# Reading an antibody interface with a Lactobacillaceae DUF5640 protein

The starting design is an antibody Fv that meets its target chiefly through heavy CDR-H3 and the light-chain loops. That target is a DUF5640 domain-containing protein from Lactobacillaceae, possibly just one domain of it. All structures and outcomes here are computed predictions, untested by experiment.

Target sequence: MRLKELAVGVAATAMLGAGFVSGAQQVSAAAWHKGSPKLFIGTWKSDGYPLYKFTANKITVYGKGGGTSKAMYKYLGHKKYTVKYKVQGYHYKETFTYVDSHKLKGHGFNLTR

Starting design: VH: EVQLVESGGGLVQPGGSLRLSCAASGYTFSKSVINWVRQAPGKGLEWVGWIDVGTGETTYAADFKRRFTFSLDTSKSTAYLQMNSLRAEDTAVYYCAKNTVYGNIIAPGFNVWGQGTLVTVSS VL: DIQMTQSPSSLSASVGDRVTITCSASQDININLNWYQQKPGKAPKVLIYFADNLASGVPSRFSGSGSGTDFTLTISSLQPEDFATYYCQQDYNDPDTFGQGTKVEIK

Co-folded model of the target and the binder:
Amino acid sequence: MRLKELAVGVAATAMLGAGFVSGAQQVSAAAWHKGSPKLFIGTWKSDGYPLYKFTANKITVYGKGGGTSKAMYKYLGHKKYTVKYKVQGYHYKETFTYVDSHKLKGHGFNLTR
Amino acid sequence: EVQLVESGGGLVQPGGSLRLSCAASGYTFSKSVINWVRQAPGKGLEWVGWIDVGTGETTYAADFKRRFTFSLDTSKSTAYLQMNSLRAEDTAVYYCAKNTVYGNIIAPGFNVWGQGTLVTVSS
Amino acid sequence: DIQMTQSPSSLSASVGDRVTITCSASQDININLNWYQQKPGKAPKVLIYFADNLASGVPSRFSGSGSGTDFTLTISSLQPEDFATYYCQQDYNDPDTFGQGTKVEIK
């Protein structure tokens, strides 16, 4: 059920709820792009479990209620990217921070490749 | 060492009640979903439902929703299964088993199981 | 509810044999299929998650395949310790549902 808690009603909430920062207006050219960020391509894991796989055009989410979807993303500056996708009828947005070629940070967890 | 340990099983008469415990150790309890799975003697596995320790959200399989209730005591890292109006067909070994939670993702598969506790419902 | 049907219900095989167990879902579950091993008197343990991802510590002779509705667990060279009952489980939608199990006996 947690993946579904990110659905439409909570999209981009953590980073968008702070009306003050709204890194969005700092990146006035930020628009949705088809596909995945090139830096994200591959399979990302926590504790040996694959959680996300990015290909050029698709994202696979390996959690309960997950699946494979076309991906779209936007860059928010400061190595932050929001990816959106649709799985099992639910629309999602997830914000990641790209740390380096072997590490992504999600909200409350780390991913390695 | 990550562990789950069930307790509270025993013999109970039809119509009776029993509370099972699932004590967790060796990991951050709030980063898990606790599932209850039962197995009648000689039979397969049957999912009873789950409680998300971090959010408190519960889901029950339809057959159990009115008679079984999940709860938590987070100070003891323990999940409970309250069973009411017990019937002979509720005789089974009851397991607790967990998924690990990573951020918003419930990782697949029950990666830790307890040893099970036997509930016998008989006159 | 999604019904999971395993085949066969039981089998006997010799050490070294290749064993194949199938699991069919009543609807498309994508890759949201897990496999468990249960030995007599013990709790189940996860072998495979997401159809084909081997769990930590599980021998490489175990493998999984499939997507959609049809899934397979394969033991490439059966060992004496593989005597057990095997269950598939979908976690695509609540309620989670298990197959009825496949008992593997060593000849």

Numbering runs sequentially along each chain, following no antibody scheme. Heavy CDR-H3 lies across target Ser46, Asp47, Tyr49, Leu51 and Tyr52 and reaches Arg2 and Lys64. The light chain covers target Tyr49, Pro50, Tyr62, Gly63, Lys64 and Gln88. Heavy Asp52 and Glu57 sit near the like-charged target Glu5.

Each variant is compared with its parent, the best design so far.

## Heavy p.Ser30Thr + heavy p.Thr100Asn + light p.Asp94Asn

Problem: What happens when CDR-H1, CDR-H3 and CDR-L3 each take a small polar substitution?

Solution: The modelled interface improves, and this variant becomes the parent. Light Asn94 hydrogen-bonds to target Lys64, which the aspartate only grazed. Heavy Thr30 and Asn100 newly brush target Arg2 and Tyr49, respectively, and light Asn32 gains a hydrogen bond to the target Gly63 backbone. No single mutation can be credited.

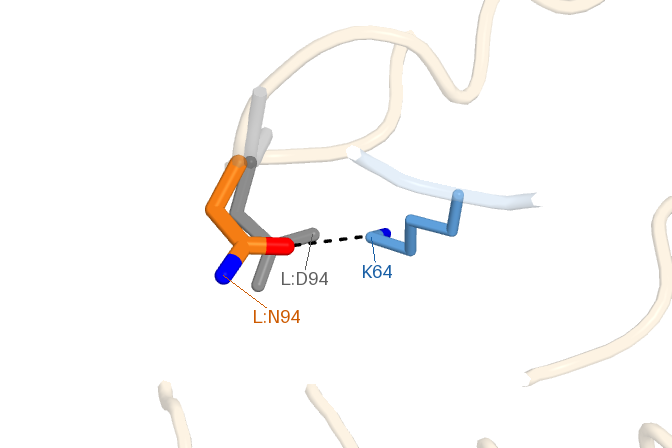
Light p.Asp94Asn beside target Lys64, with the old side chain gray, the new one orange and target residues blue. Throughout, dashed lines are the polar contacts of just the one model drawn; the text counts only contacts that most of the models share.

## Heavy p.Asp52Glu + p.Gly103Ser + p.Ile105Thr

Problem: Can CDR-H2 take a longer acid while CDR-H3 gains two hydroxyls?

Solution: Predicted affinity falls sharply, and the model cannot place the variant reliably. In the parent, heavy Asp52 forms a salt bridge with target Arg2, heavy Gly103 skims target Arg2, Glu94 and Phe109, and heavy Ile105 rests against target Leu51, Tyr52 and Val61. A polar threonine may suit that hydrophobic patch poorly, but any of the mutations could be responsible.

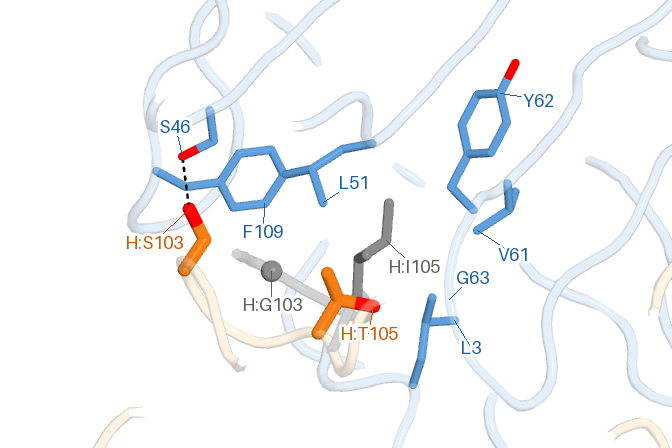
Heavy p.Ile105Thr + p.Gly103Ser, with target Leu51, Val61 and Phe109 among the residues shown.

## Heavy p.Gly103Tyr

Problem: How does an aromatic ring fare in place of this CDR-H3 glycine?

Solution: It is predicted to be strongly deleterious. Heavy Tyr103 reaches target His107 and Phe109, and its backbone hydrogen-bonds to target Arg2. However, the hydrogen bonds from heavy Tyr102 to target Asp47 and from light Asn32 to target Gly63 disappear. The ring seems to fit only by disturbing the pose.

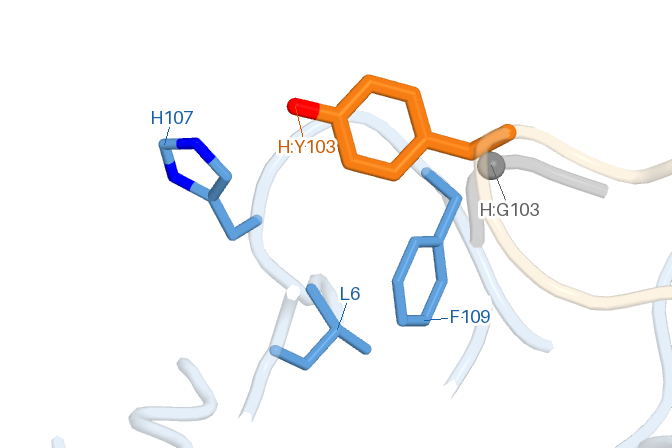
Heavy p.Gly103Tyr near target Leu6, His107 and Phe109, with the old binder laid onto the new pose.

## Heavy p.Tyr102Val

Problem: What follows if this CDR-H3 tyrosine shrinks to a branched aliphatic residue?

Solution: The modelled interface deteriorates greatly. The tyrosine spans target Ser46, Asp47, Tyr49, Leu51 and Phe109 and hydrogen-bonds to Asp47. Valine loses both Asp47 and Tyr49, presumably because it lacks the reach and the hydroxyl.

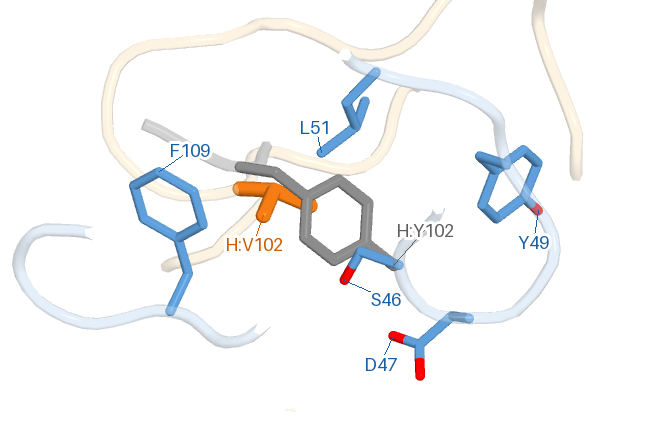
Heavy p.Tyr102Val with target Ser46, Asp47, Tyr49, Leu51 and Phe109.

## Heavy p.Tyr102Phe + light p.Asn32Thr + light p.Asp96Ser

Problem: How does removing a CDR-H3 hydroxyl combine with smaller residues in CDR-L1 and CDR-L3?

Solution: The combination is predicted to diminish binding. Heavy Phe102 retains most of the packing but cannot hydrogen-bond to target Asp47. Light Thr32 gives up the bond to the target Gly63 backbone, and light Ser96 the salt bridge with target Lys64. New contacts elsewhere apparently do not compensate, and the individual costs cannot be separated.

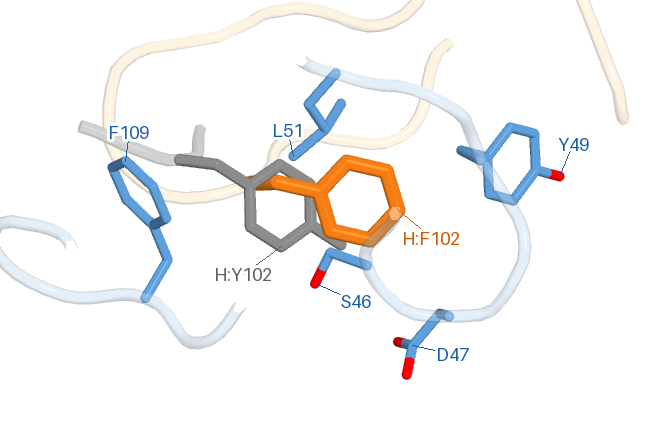
Heavy p.Tyr102Phe with target Ser46, Asp47, Tyr49, Leu51 and Phe109.

## Heavy p.Pro108Gly

Problem: What does exchanging a rigid proline for a flexible glycine do to CDR-H3?

Solution: The calculation favors it, and the mutation is carried forward. Proline leans on target Tyr49, whereas glycine only brushes Tyr49 and Gly63. Meanwhile, heavy Trp50 comes to rest against target Lys64. A freer backbone may let the surrounding residues settle better.

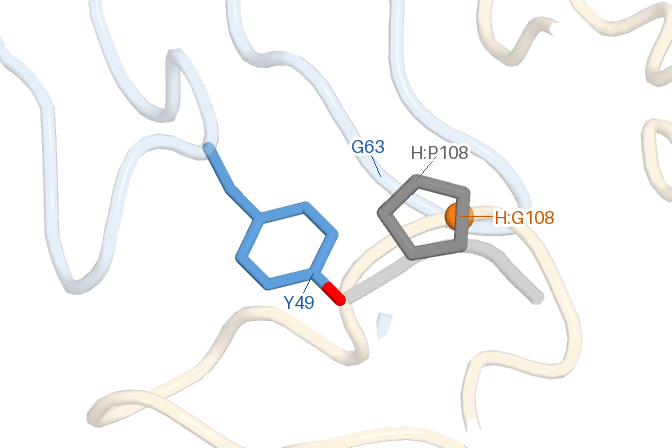
Heavy p.Pro108Gly beside target Tyr49 and Gly63.

## Heavy p.Tyr102Leu

Problem: Can leucine stand in for the CDR-H3 tyrosine?

Solution: Predicted affinity drops steeply. Leucine contacts target Ser46, Asp47, Tyr49 and Leu51, but loses Phe109 and the Asp47 hydrogen bond. Light Tyr49 also loses its bond to the target Gly48 backbone. As with valine, hydrophobicity alone appears insufficient.

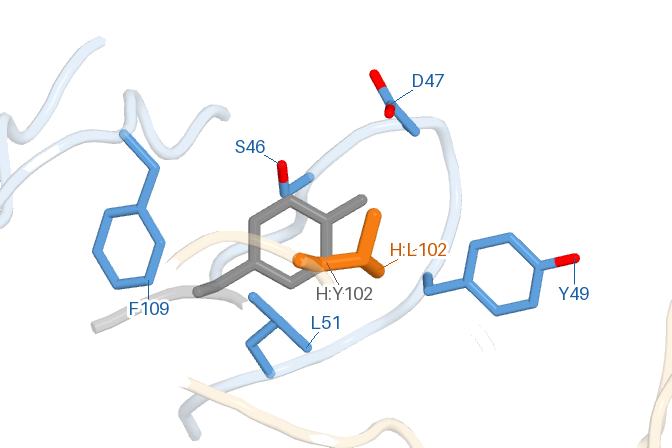
Heavy p.Tyr102Leu with target Ser46, Asp47, Tyr49, Leu51 and Phe109.

## Light p.Asp91Tyr

Problem: What if this CDR-L3 acid becomes an aromatic residue?

Solution: The mutation is predicted to be neutral, so the parent stays. Both residues lie against target Lys64 and bond backbone to backbone with target Gly65, an interaction that needs no particular side chain. Tyrosine adds contact with target Gly63, but light Asn32 loses its hydrogen bond there, perhaps cancelling the gain.

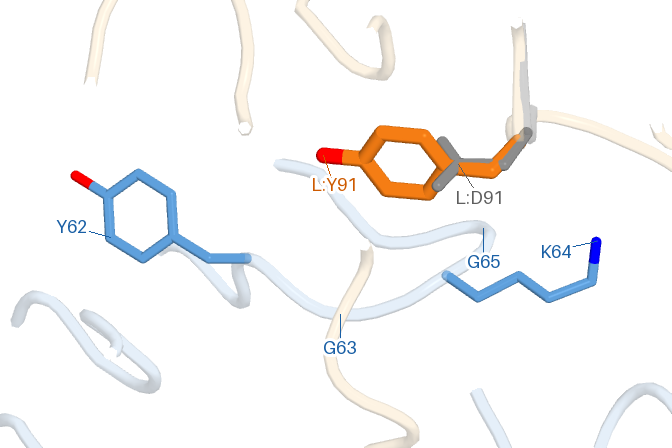
Light p.Asp91Tyr alongside target Tyr62, Gly63, Lys64 and Gly65.

## Heavy p.Tyr102Phe

Problem: What is the effect of removing only the hydroxyl from this CDR-H3 ring?

Solution: The variant is disfavored by the calculation, though less severely than valine or leucine. Phenylalanine covers target Ser46, Asp47, Tyr49 and Leu51, yet loses Phe109 and the hydrogen bond to Asp47. Together, the substitutions suggest that both ring and hydroxyl contribute.

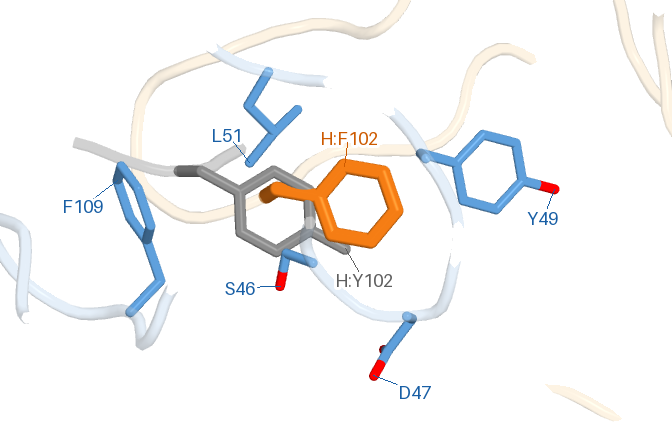
Heavy p.Tyr102Phe with target Ser46, Asp47, Tyr49, Leu51 and Phe109.

## Heavy p.Gly103Tyr with heavy Gly108 present

Problem: How does this tyrosine fare now that CDR-H3 has lost its proline?

Solution: Predicted affinity falls again, though less steeply. The ring meets target Leu6, His107 and Phe109. In exchange, heavy Tyr102 leaves target Phe109, and hydrogen bonds break between heavy Asn104 and target Arg2 and between heavy Asn111 and target Tyr49. Added bulk again seems to displace its neighbors.

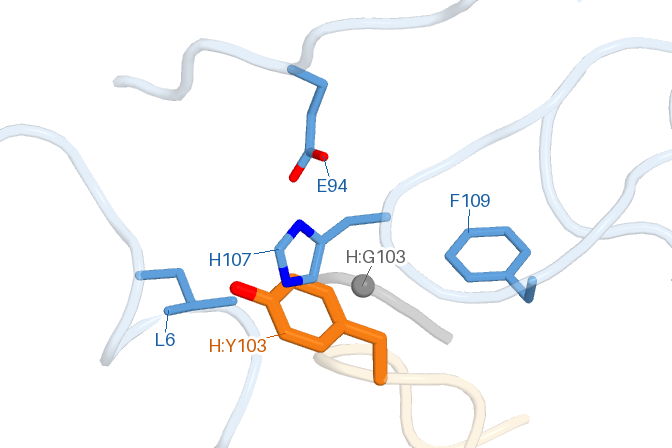
Heavy p.Gly103Tyr near target Leu6, Glu94, His107 and Phe109.

## Heavy p.Gly103His + light p.Tyr49Ser + light p.Phe50His

Problem: What comes of histidines in CDR-H3 and CDR-L2, together with a serine in the light framework?

Solution: The set is predicted to be deleterious. Heavy His103 contacts target Phe109, which heavy Tyr102 again loses. Light Ser49 abandons the tyrosine's hydrogen bond to the target Gly48 backbone and most of its packing against target Tyr49 and Pro50. Light His50 stays against target Tyr62 and adds a bond to the Gly63 backbone. The blame cannot be assigned to one mutation.

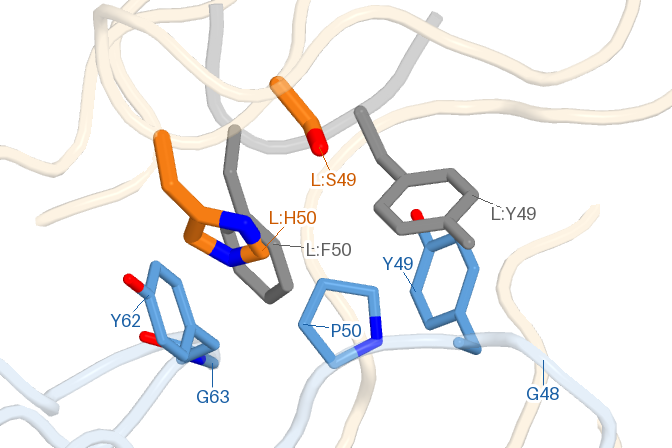
Light p.Phe50His + p.Tyr49Ser with target Gly48, Tyr49, Pro50, Tyr62 and Gly63.

## Heavy p.Asn111Ser

Problem: What happens with a shorter polar side chain near the end of CDR-H3?

Solution: The modelled interface deteriorates. Asparagine both touches and hydrogen-bonds to target Tyr49, while serine makes no lasting contact, probably being too short. Heavy Trp50 also parts from target Lys64.

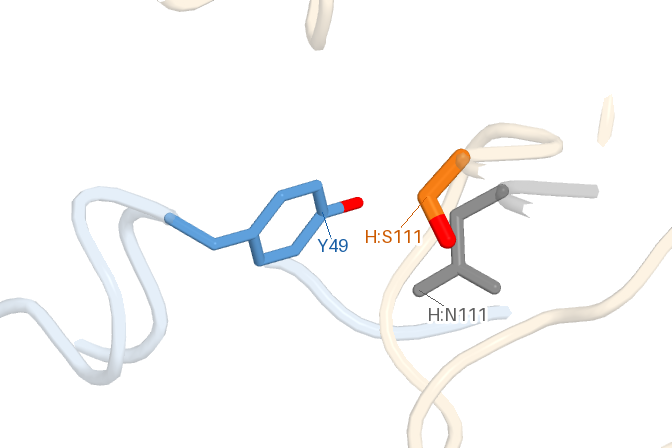
Heavy p.Asn111Ser near target Tyr49.

## Heavy p.Ile105Val

Problem: What does trimming one carbon from this CDR-H3 isoleucine do?

Solution: It is predicted to boost binding, giving a new parent. Valine keeps target Leu51 and Tyr52 while releasing Met1 and Val61, and the backbone of neighboring heavy Asn104 gains a hydrogen bond to target Glu94. A smaller side chain that remains hydrophobic, unlike the earlier threonine, may seat the loop better.

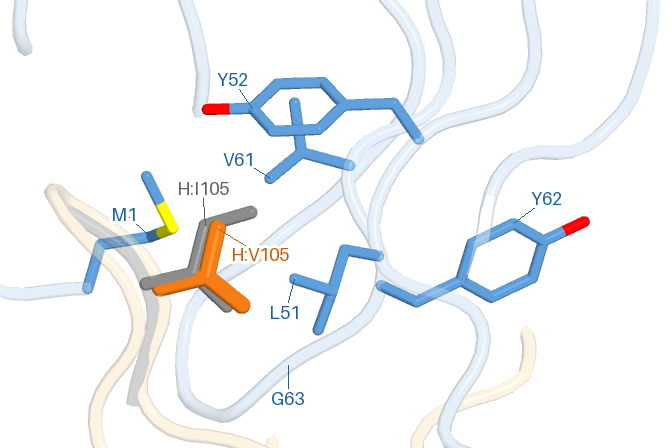
Heavy p.Ile105Val, with target Met1, Leu51, Tyr52 and Val61 among the residues shown.

## Heavy p.Ala107Ser

Problem: How does adding a hydroxyl to this CDR-H3 alanine turn out?

Solution: Predicted affinity is essentially unchanged, and the parent is retained. Alanine touches target Tyr49, whereas serine only grazes target Gly63, and heavy Val105 slips off target Leu51. The contacts do not explain why these losses are tolerated.

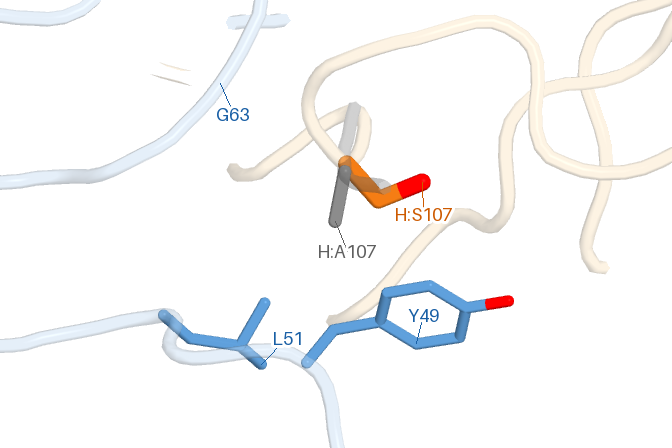
Heavy p.Ala107Ser with target Tyr49, Leu51 and Gly63.

## What this target wants from a binder

The best design carries heavy p.Ser30Thr + p.Thr100Asn + p.Ile105Val + p.Pro108Gly and light p.Asp94Asn. The calculation strongly favors it over the start and models its interface with confidence.

Final design: VH: EVQLVESGGGLVQPGGSLRLSCAASGYTFTKSVINWVRQAPGKGLEWVGWIDVGTGETTYAADFKRRFTFSLDTSKSTAYLQMNSLRAEDTAVYYCAKNNVYGNVIAGGFNVWGQGTLVTVSS VL: DIQMTQSPSSLSASVGDRVTITCSASQDININLNWYQQKPGKAPKVLIYFADNLASGVPSRFSGSGSGTDFTLTISSLQPEDFATYYCQQDYNNPDTFGQGTKVEIK

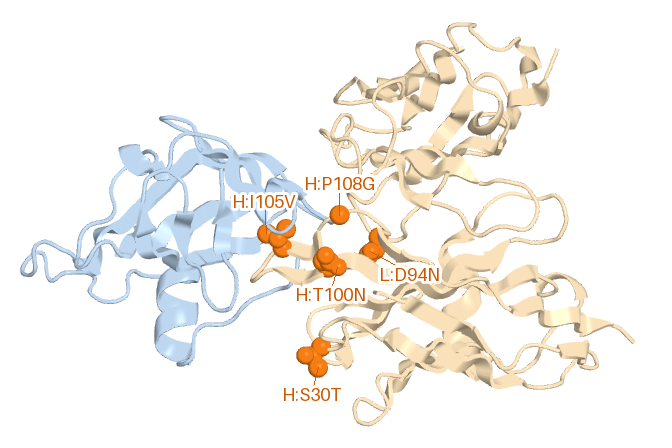
The final complex, with the target pale blue, the binder pale orange and side chains differing from the start as orange spheres.

In heavy CDR-H3, the predictions favor tyrosine at 102, with its ring against target Leu51 and Phe109 and a hydrogen bond to Asp47. They favor glycine at 103 and 108, a compact hydrophobic valine at 105 against target Leu51 and Tyr52, and asparagine at 111 to reach target Tyr49.

Other contacts are present in the model but were not tested individually. Heavy Asn104 hydrogen-bonds to target Arg2, Tyr85, Lys93 and Glu94, and heavy Asp52 pairs with target Arg2. Light Asn94 and Asp96 hold target Lys64, light Asn32 bonds to target Gly63, and the aromatic light Tyr49 and Phe50 cover target Pro50 and Tyr62. Light 91 and heavy 107 tolerate the substitutions tried.

The predictions argue against aliphatic residues or loss of the hydroxyl at heavy 102, bulk at heavy 103, and shortening heavy 111.